# Mutating a minibinder against uridine phosphorylase

The target was uridine phosphorylase from Chloroflexota.

Target sequence: MDFLQGRSMLRPCRTRPTNMNQHNEADSVLKPSQLLAYRRANGQLPDFPAPRAVIFAPQKSLADYVLRKHSVKQIKGFLGEFYLLKRTDGRIALSTDFGIGSPVIGGLTDEFAALGVKQFILIGMAGGLQPELTTGSLVISTSAMRGEGVSQHYLPANRTVDSSPELIQGINQILTRQNRPHSLGVTWTTDAPFRELRKDVLEHQQQGVLAVDMEAAAMLAVAKANRCEAVALFSVADQLSGGHWRMANDLRLAQEGLTVLFDAAFEFLMDHPASL

Starting binder sequence: GKLSKKELKAYKRSIISDLNYAKNSLQSDGPDKKRSNILAEIALTNVKRNIKIIEKSLDDDDDDDDDDDDRKFLAKAEKFAEKLAKKLEKRRKR

Predicted complex (target, then binder):
Amino acid sequence: MDFLQGRSMLRPCRTRPTNMNQHNEADSVLKPSQLLAYRRANGQLPDFPAPRAVIFAPQKSLADYVLRKHSVKQIKGFLGEFYLLKRTDGRIALSTDFGIGSPVIGGLTDEFAALGVKQFILIGMAGGLQPELTTGSLVISTSAMRGEGVSQHYLPANRTVDSSPELIQGINQILTRQNRPHSLGVTWTTDAPFRELRKDVLEHQQQGVLAVDMEAAAMLAVAKANRCEAVALFSVADQLSGGHWRMANDLRLAQEGLTVLFDAAFEFLMDHPASL
Amino acid sequence: GKLSKKELKAYKRSIISDLNYAKNSLQSDGPDKKRSNILAEIALTNVKRNIKIIEKSLDDDDDDDDDDDDRKFLAKAEKFAEKLAKKLEKRRKR
């Protein structure tokens, strides 16, 4: 596992002349398939049928809930922990305990796409940017503002990267049917939580941005570049609206929100094969 | 069924958020217009459903207290949703 946790993320970023196609995977020195092949050849990754979908659960409380509720088979060889859900015959996997941030989730998304995964769902906590979003408010990210350094390597310049419409619609329908209040909207992904500047927070709030996280734009961009579907789902934990940080008095509501989102995502994935 | 005060507030917050999202989506011009219209429609459908859930809770509440503020909120939300739905309809015909 030691090699898996750092080597692919330690390679230097190399800029190329502006007239080159900087998004061309074929020109990349290291591809995810090469790293997977290396791990298999060294007994660090077993052969197994790829899941159709991966749910990313960076919060331990959600991972613990899932592991209590579902029988799993752990597959070693990826950063963090990776579990096939047995009730699904391994068609849905949980990825957790991989740390924080865009490089980590972006790398894992690229590796899982190379394995054959077609659908990615991030379920995490986020900071609220609107006064109507309180602790435990549920957010479906319709697109993520690209305030992180991963997505520019995968997609042409744009302010945002979109979540997949079919996943948005499917999760929305399940939450609505279950009478779970939730919000649809743009979210903001940042690499630097201690440089969420007051002026930027207020500007995003004025533009209607719902929440801030550290992973969504990277996962969405890598998934899109691999022609995979993806959506990011959030339970609001802390609050930044008005340009002042406030921590929730009771994080149990945020944790409960994560379990609601997981159950909805799981139901959607059980009922809907990948469209690609 | 009757919503608790906490549940009622959560539905009102969702209505506010989805109306704002639909409004902003319908201001978008450019290549993503079709996608913006689909998402605005989803948000407006949620608003209509959530209004009905609150209305049923207010109608089922035998402890008739000061429901006037809640009903005023719903009336404003419904009017704004209808305005946005008409805007969505016009955008689809272009």

All structures and binding effects described here were predicted by a model, not measured in a laboratory.

## Round 1: Y21W and R49Y

Binder Y21, on helix 1, hydrogen-bonded to target T142 and lay against T142, L184 and G185. Binder R49, on helix 2, rested on target T176. The predicted effect of Y21W and R49Y was to reduce binding greatly relative to the starting design, which remained the reference, meaning the best design so far.

The model could not place the variant reliably. Tryptophan may have been too bulky for the tyrosine's site, but either mutation could have been responsible.

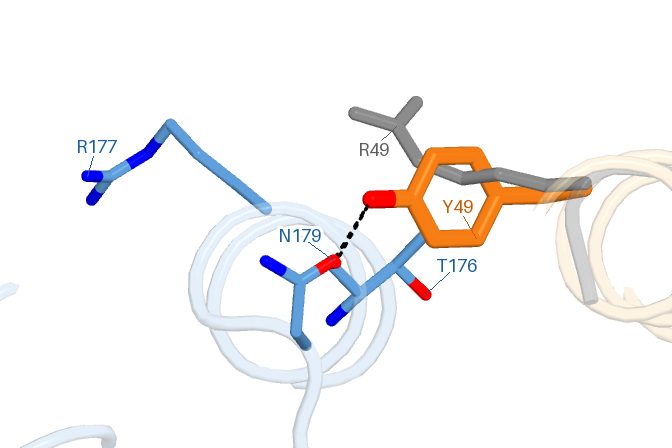
R49Y beside target T176, R177 and N179, with the old side chain in gray, the new one in orange and target residues in blue. Dashes in these pictures mark polar contacts in a single prediction; the description keeps to bonds found in a majority of the models.

## Round 2: R13A and A43I

Binder R13, on helix 1, lay against target E132 and T134, hydrogen-bonding to T134 and the E132 backbone. Binder A43, on helix 2, only grazed target L184. With R13A and A43I, the binder was predicted to bind less tightly, and the reference stood.

A13 kept only nonpolar contact with target E132. I43 reached target L184, but its binder neighbor I42 lost that contact. The variant probably gave up hydrogen bonds for little net gain in packing.

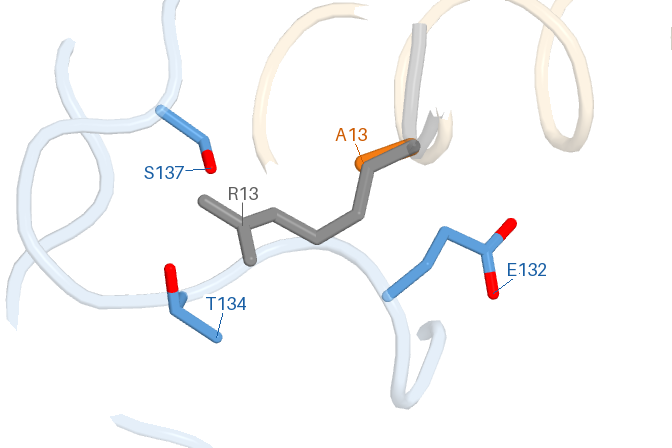
R13A beside target E132, T134 and S137.

## Round 3: Y21Q

Y21Q put a flexible amide in place of the ring that covered target T142, L184 and G185. Predicted engagement of the target waned sharply, and the mutation was dropped.

The binder shifted, with Q21 touching target G185 and L210 and hydrogen-bonding to the G208 backbone. Binder D18 lost its bond to the target L184 backbone, while binder L39 and I42 parted from target I168 and N172, respectively. Such distant losses suggested that the tyrosine helped position both helices.

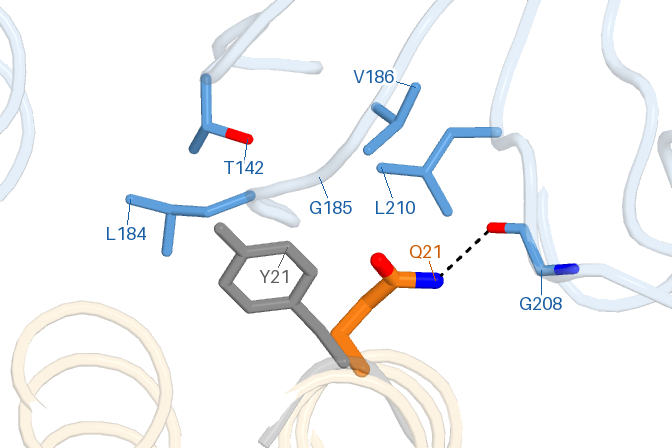
Y21Q among target T142, L184, G185, G208 and L210.

## Round 4: K6E and R35P

Binder K6, on helix 1, had no lasting contact with the target. Binder R35, on helix 2, formed a salt bridge with target D162 and hydrogen bonds to the backbones of T142 and S163. Together, K6E and R35P greatly reduced modelled binding, and neither was kept.

Neither new residue held on to the target. Proline was the likelier cause, since it cannot replace arginine's charge or hydrogen bonds and can disturb a helix, although a contribution from K6E could not be excluded.

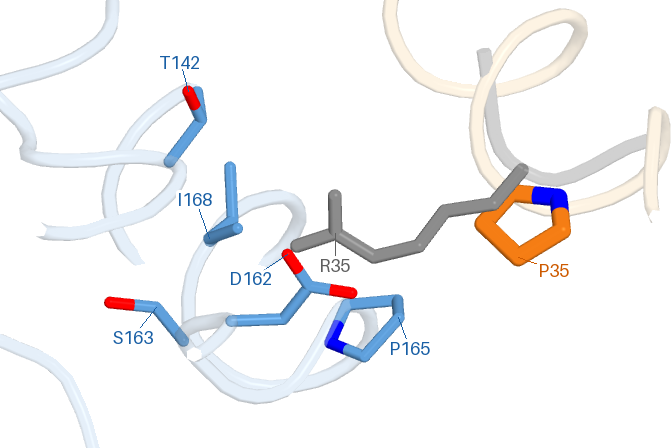
R35P beside target T142, D162 and S163.

## Round 5: D18W

Binder D18, on helix 1, hydrogen-bonded to the backbone of target L184. With D18W, the binder was expected to bind far less tightly, so the reference was unchanged.

No dependable arrangement of the complex emerged. A short side chain that reaches the target's backbone implies a narrow gap, which probably could not accommodate tryptophan's two rings.

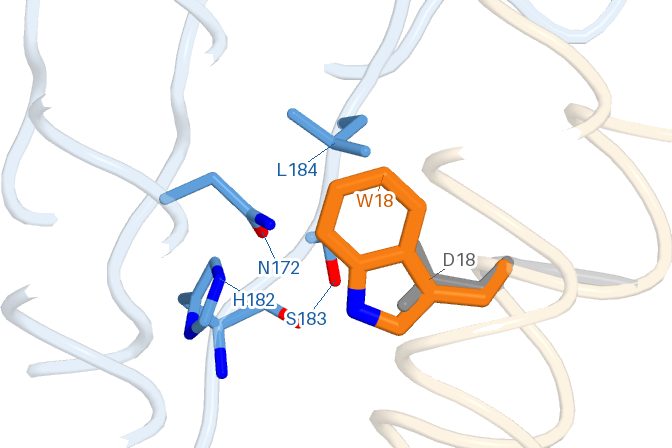
D18W, overlaid on the reference's pose, near target N172, H182, S183 and L184.

## Round 6: Y11H and S14K

On helix 1, binder Y11 and S14 both touched target P181, and they hydrogen-bonded to the target backbone at N179 and H182, respectively. Computed engagement by the Y11H and S14K variant fell steeply, and the pair was set aside.

The binder's position became uncertain. Lysine may have crowded a space suited to serine, or histidine may have lacked tyrosine's reach.

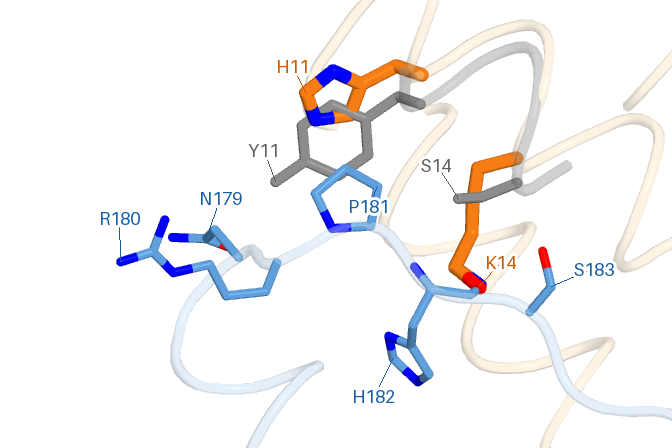
Y11H and S14K beside target N179, P181 and H182.

## Round 7: Y21F and A43G

Y21F removed the hydroxyl from the tyrosine that bonded to target T142, while A43G removed the methyl group that brushed target L184. The predicted effect was a large reduction in binding, leaving the reference in place.

F21 still covered target T142, L184 and G185, but without the hydrogen bond. G43 made no stable contact, and binder D18 lost its bond to target L184. A ring alone may have been insufficient, though glycine could also have loosened helix 2.

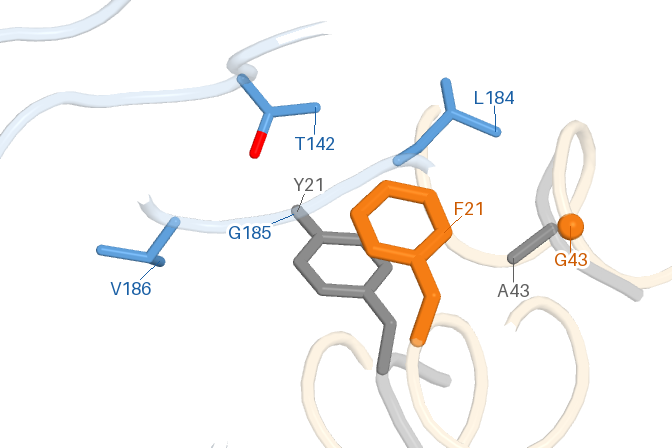
Y21F and A43G near target T142, L184, G185 and V186.

## Round 8: A43G and N46M

Binder A43 sat at the edge of target L184, and binder N46, one helical turn along, hydrogen-bonded to target N172. With A43G and N46M, the binder appeared in the model to bind much less tightly, and both were discarded.

The predicted placement was too uncertain for contacts to be read. Methionine cannot reproduce an amide's hydrogen bonding, and glycine tends to destabilize helices, so either could have mattered.

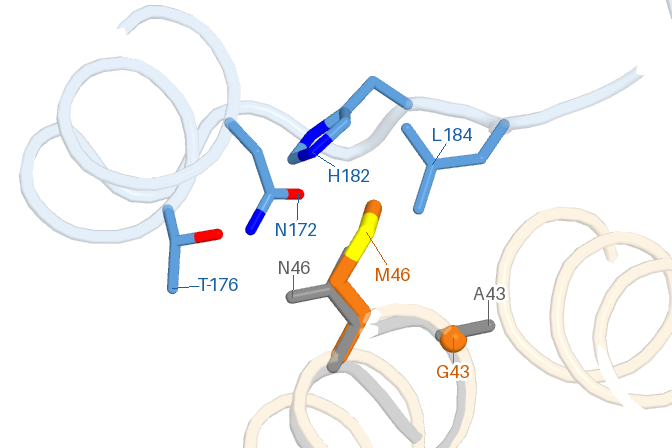
A43G and N46M, overlaid on the reference's pose, near target N172, T176, H182 and L184.

## Round 9: R35Y and L39R

Binder R35 paired with target D162, while binder L39, also on helix 2, nestled against target T142 and I168. Predicted engagement by the R35Y and L39R variant weakened drastically, and the reference was retained.

The model found no convincing way to seat this binder. Plausibly, tyrosine forfeited the salt bridge while arginine brought charge into a partly nonpolar patch.

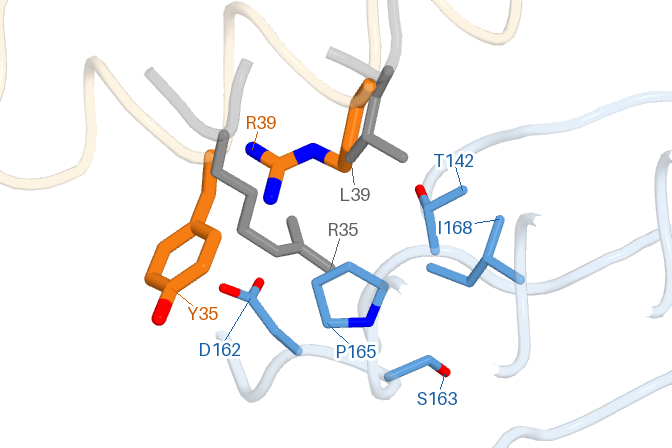
R35Y and L39R beside target T142, D162, S163, P165 and I168.

## Round 10: N24R and P31E

Binder N24, on helix 1, only skimmed target Q207 and G208, and binder P31, in a loop, had no consistent target partner. The computed effect of N24R and P31E was to improve binding, and this variant became the reference.

R24 lay along target Q207 and G208 and hydrogen-bonded to the backbones of Q206 and Q207. Arginine's length and hydrogen-bond donors suit the carbonyls exposed at the end of a helix, which probably explained the gain. E31 formed no regular contact, but the two mutations were never tested apart.

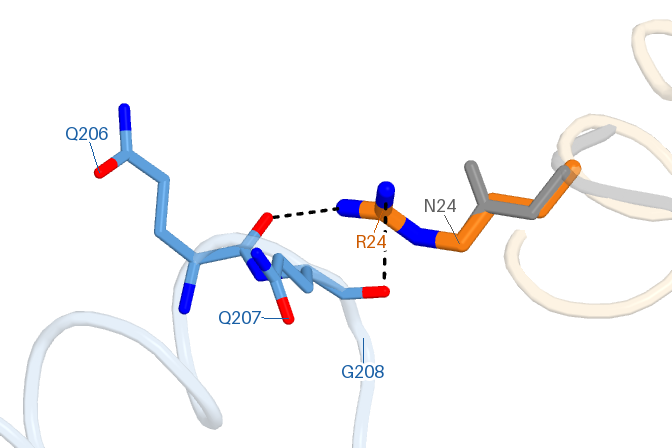
N24R beside target Q206, Q207 and G208.

## Round 11: L39R and I42K

Binder L39 touched target T142 and I168, and binder I42 sat against target Q169, N172 and L184. With L39R and I42K, the binder was predicted to bind far less tightly than the new reference, and neither was carried forward.

The complex could not be modelled with confidence. Burying charges costs them their surrounding water, a plausible penalty in both variants containing L39R, though each also had another mutation.

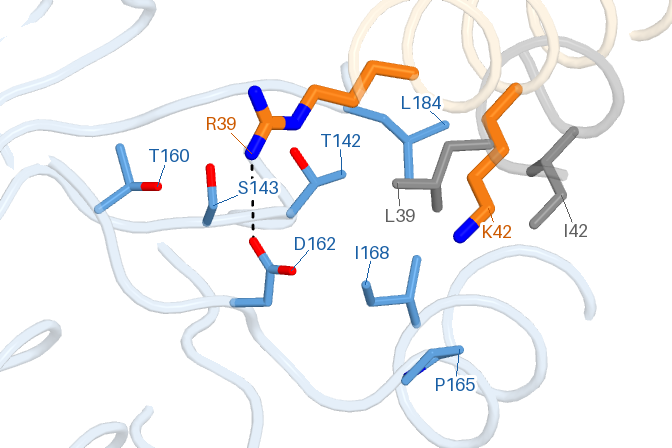
L39R and I42K near target T142, D162, I168 and L184.

## Round 12: Y21N and R49M

Binder Y21 still covered target T142, L184 and G185. In this reference, binder R49 rested on target T176 and hydrogen-bonded to its backbone and to target N179. Modelled engagement by the Y21N and R49M variant waned severely, so the reference held.

There was no trustworthy structure to inspect. Asparagine lacks the ring and methionine lacks arginine's donors, so both helices may have lost their grip.

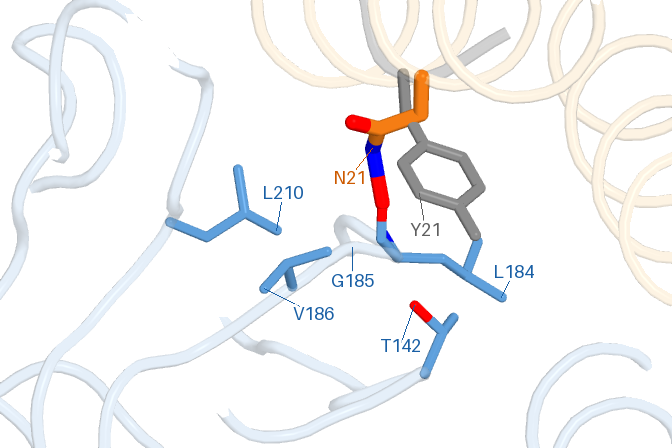
Y21N among target T142, L184, G185, V186 and L210.

## Round 13: Y21Q

Y21Q again replaced the tyrosine over target T142, L184 and G185, now in a binder carrying R24 and E31. Its predicted effect was to reduce binding, and it was not adopted.

Q21 hydrogen-bonded to target T142 and touched T142 and L184, but not G185. Binder R24 and R35 gained contact with target V186 and P165, respectively. However, R24 lost its bond to target Q206, and binder R13 and S14 lost their packing against target T134 and P181. The penalty was smaller than in round 3, perhaps because R24 steadied the binder, yet a hydrogen bond apparently could not substitute for the ring.

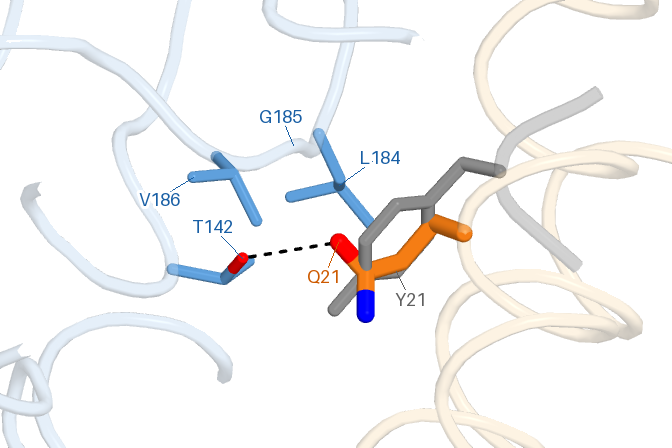
Y21Q beside target T142, L184, G185 and V186.

## Round 14: Y21H and N46T

Binder Y21 hydrogen-bonded to target T142, and binder N46 now bonded to both N172 and T176 of the target. With Y21H and N46T, the binder was computed to bind much less tightly, and the reference stayed.

H21 preserved the packing against target T142, L184 and G185 but lost the hydrogen bond, while T46 bonded only to target N172. Both shorter side chains may have failed to reach a partner, though their shares of the loss were unknown.

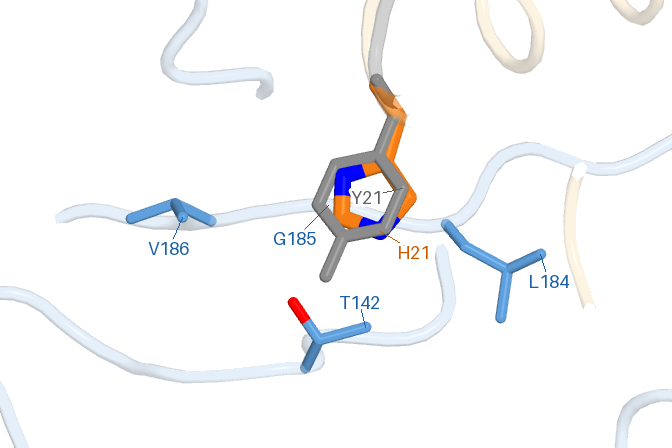
Y21H beside target T142, L184, G185 and V186.

## Round 15: D18N

D18N exchanged the carboxylate that bonded to the target L184 backbone for a neutral amide of similar size. Predicted engagement of the target intensified, and the variant became the reference.

N18 hydrogen-bonded to the backbones of both H182 and L184 on the target. Binder I16 also gained contact with target E132, and binder N46 added a bond to target H182. Aspartate normally only accepts hydrogen bonds, whereas asparagine also donates them. That probably suited the exposed backbone better and avoided burying a charge.

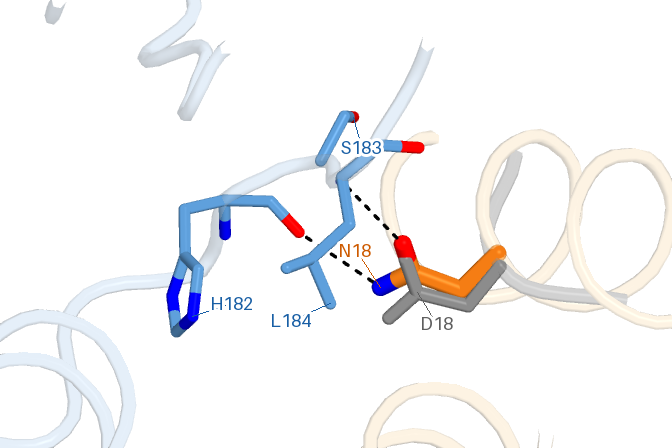
D18N beside target H182, S183 and L184.

## The resulting design

The best design overall carried D18N, N24R and P31E. It was predicted to bind far better than the starting design, with a confidently modelled interface.

Final sequence: GKLSKKELKAYKRSIISNLNYAKRSLQSDGEDKKRSNILAEIALTNVKRNIKIIEKSLDDDDDDDDDDDDRKFLAKAEKFAEKLAKKLEKRRKR

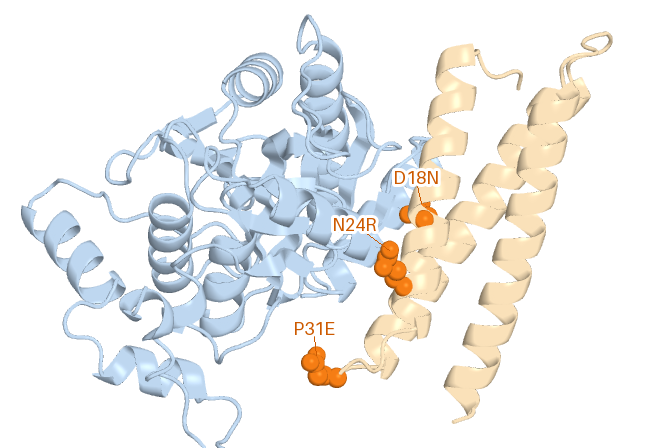
The whole final complex, with the target in pale blue, the binder in pale orange and the side chains changed by D18N, N24R and P31E as orange spheres.

## What this target wants from a binder

The predictions favored a binder whose first helix satisfied the target's backbone around H182 to L184. Small polar side chains served there, with binder S14 and S17 beside N18, which outperformed aspartate. At binder position 21, tyrosine was preferred in every comparison, probably because it combined a ring over target L184 and G185 with a hydrogen bond to T142. On the flanks, binder Y11 met target N179 and P181, and binder R13 met target E132 and T134. Binder R24, introduced together with E31, reached the target backbone at Q206 and Q207.

On helix 2, the favored designs kept a positive R35 opposite target D162, and nonpolar L39 and I42 against target I168 and L184. Binder N46 and R49 supplied hydrogen bonds around target N172 and T176.

The predictions most directly disfavored tryptophan at binder position 18 and glutamine at 21. Paired mutations also argued, less conclusively, against shortening 11, 13 or 21, lengthening 14, replacing arginine at 35 or 49, charging 39 or 42, placing glycine at 43, and removing the amide at 46.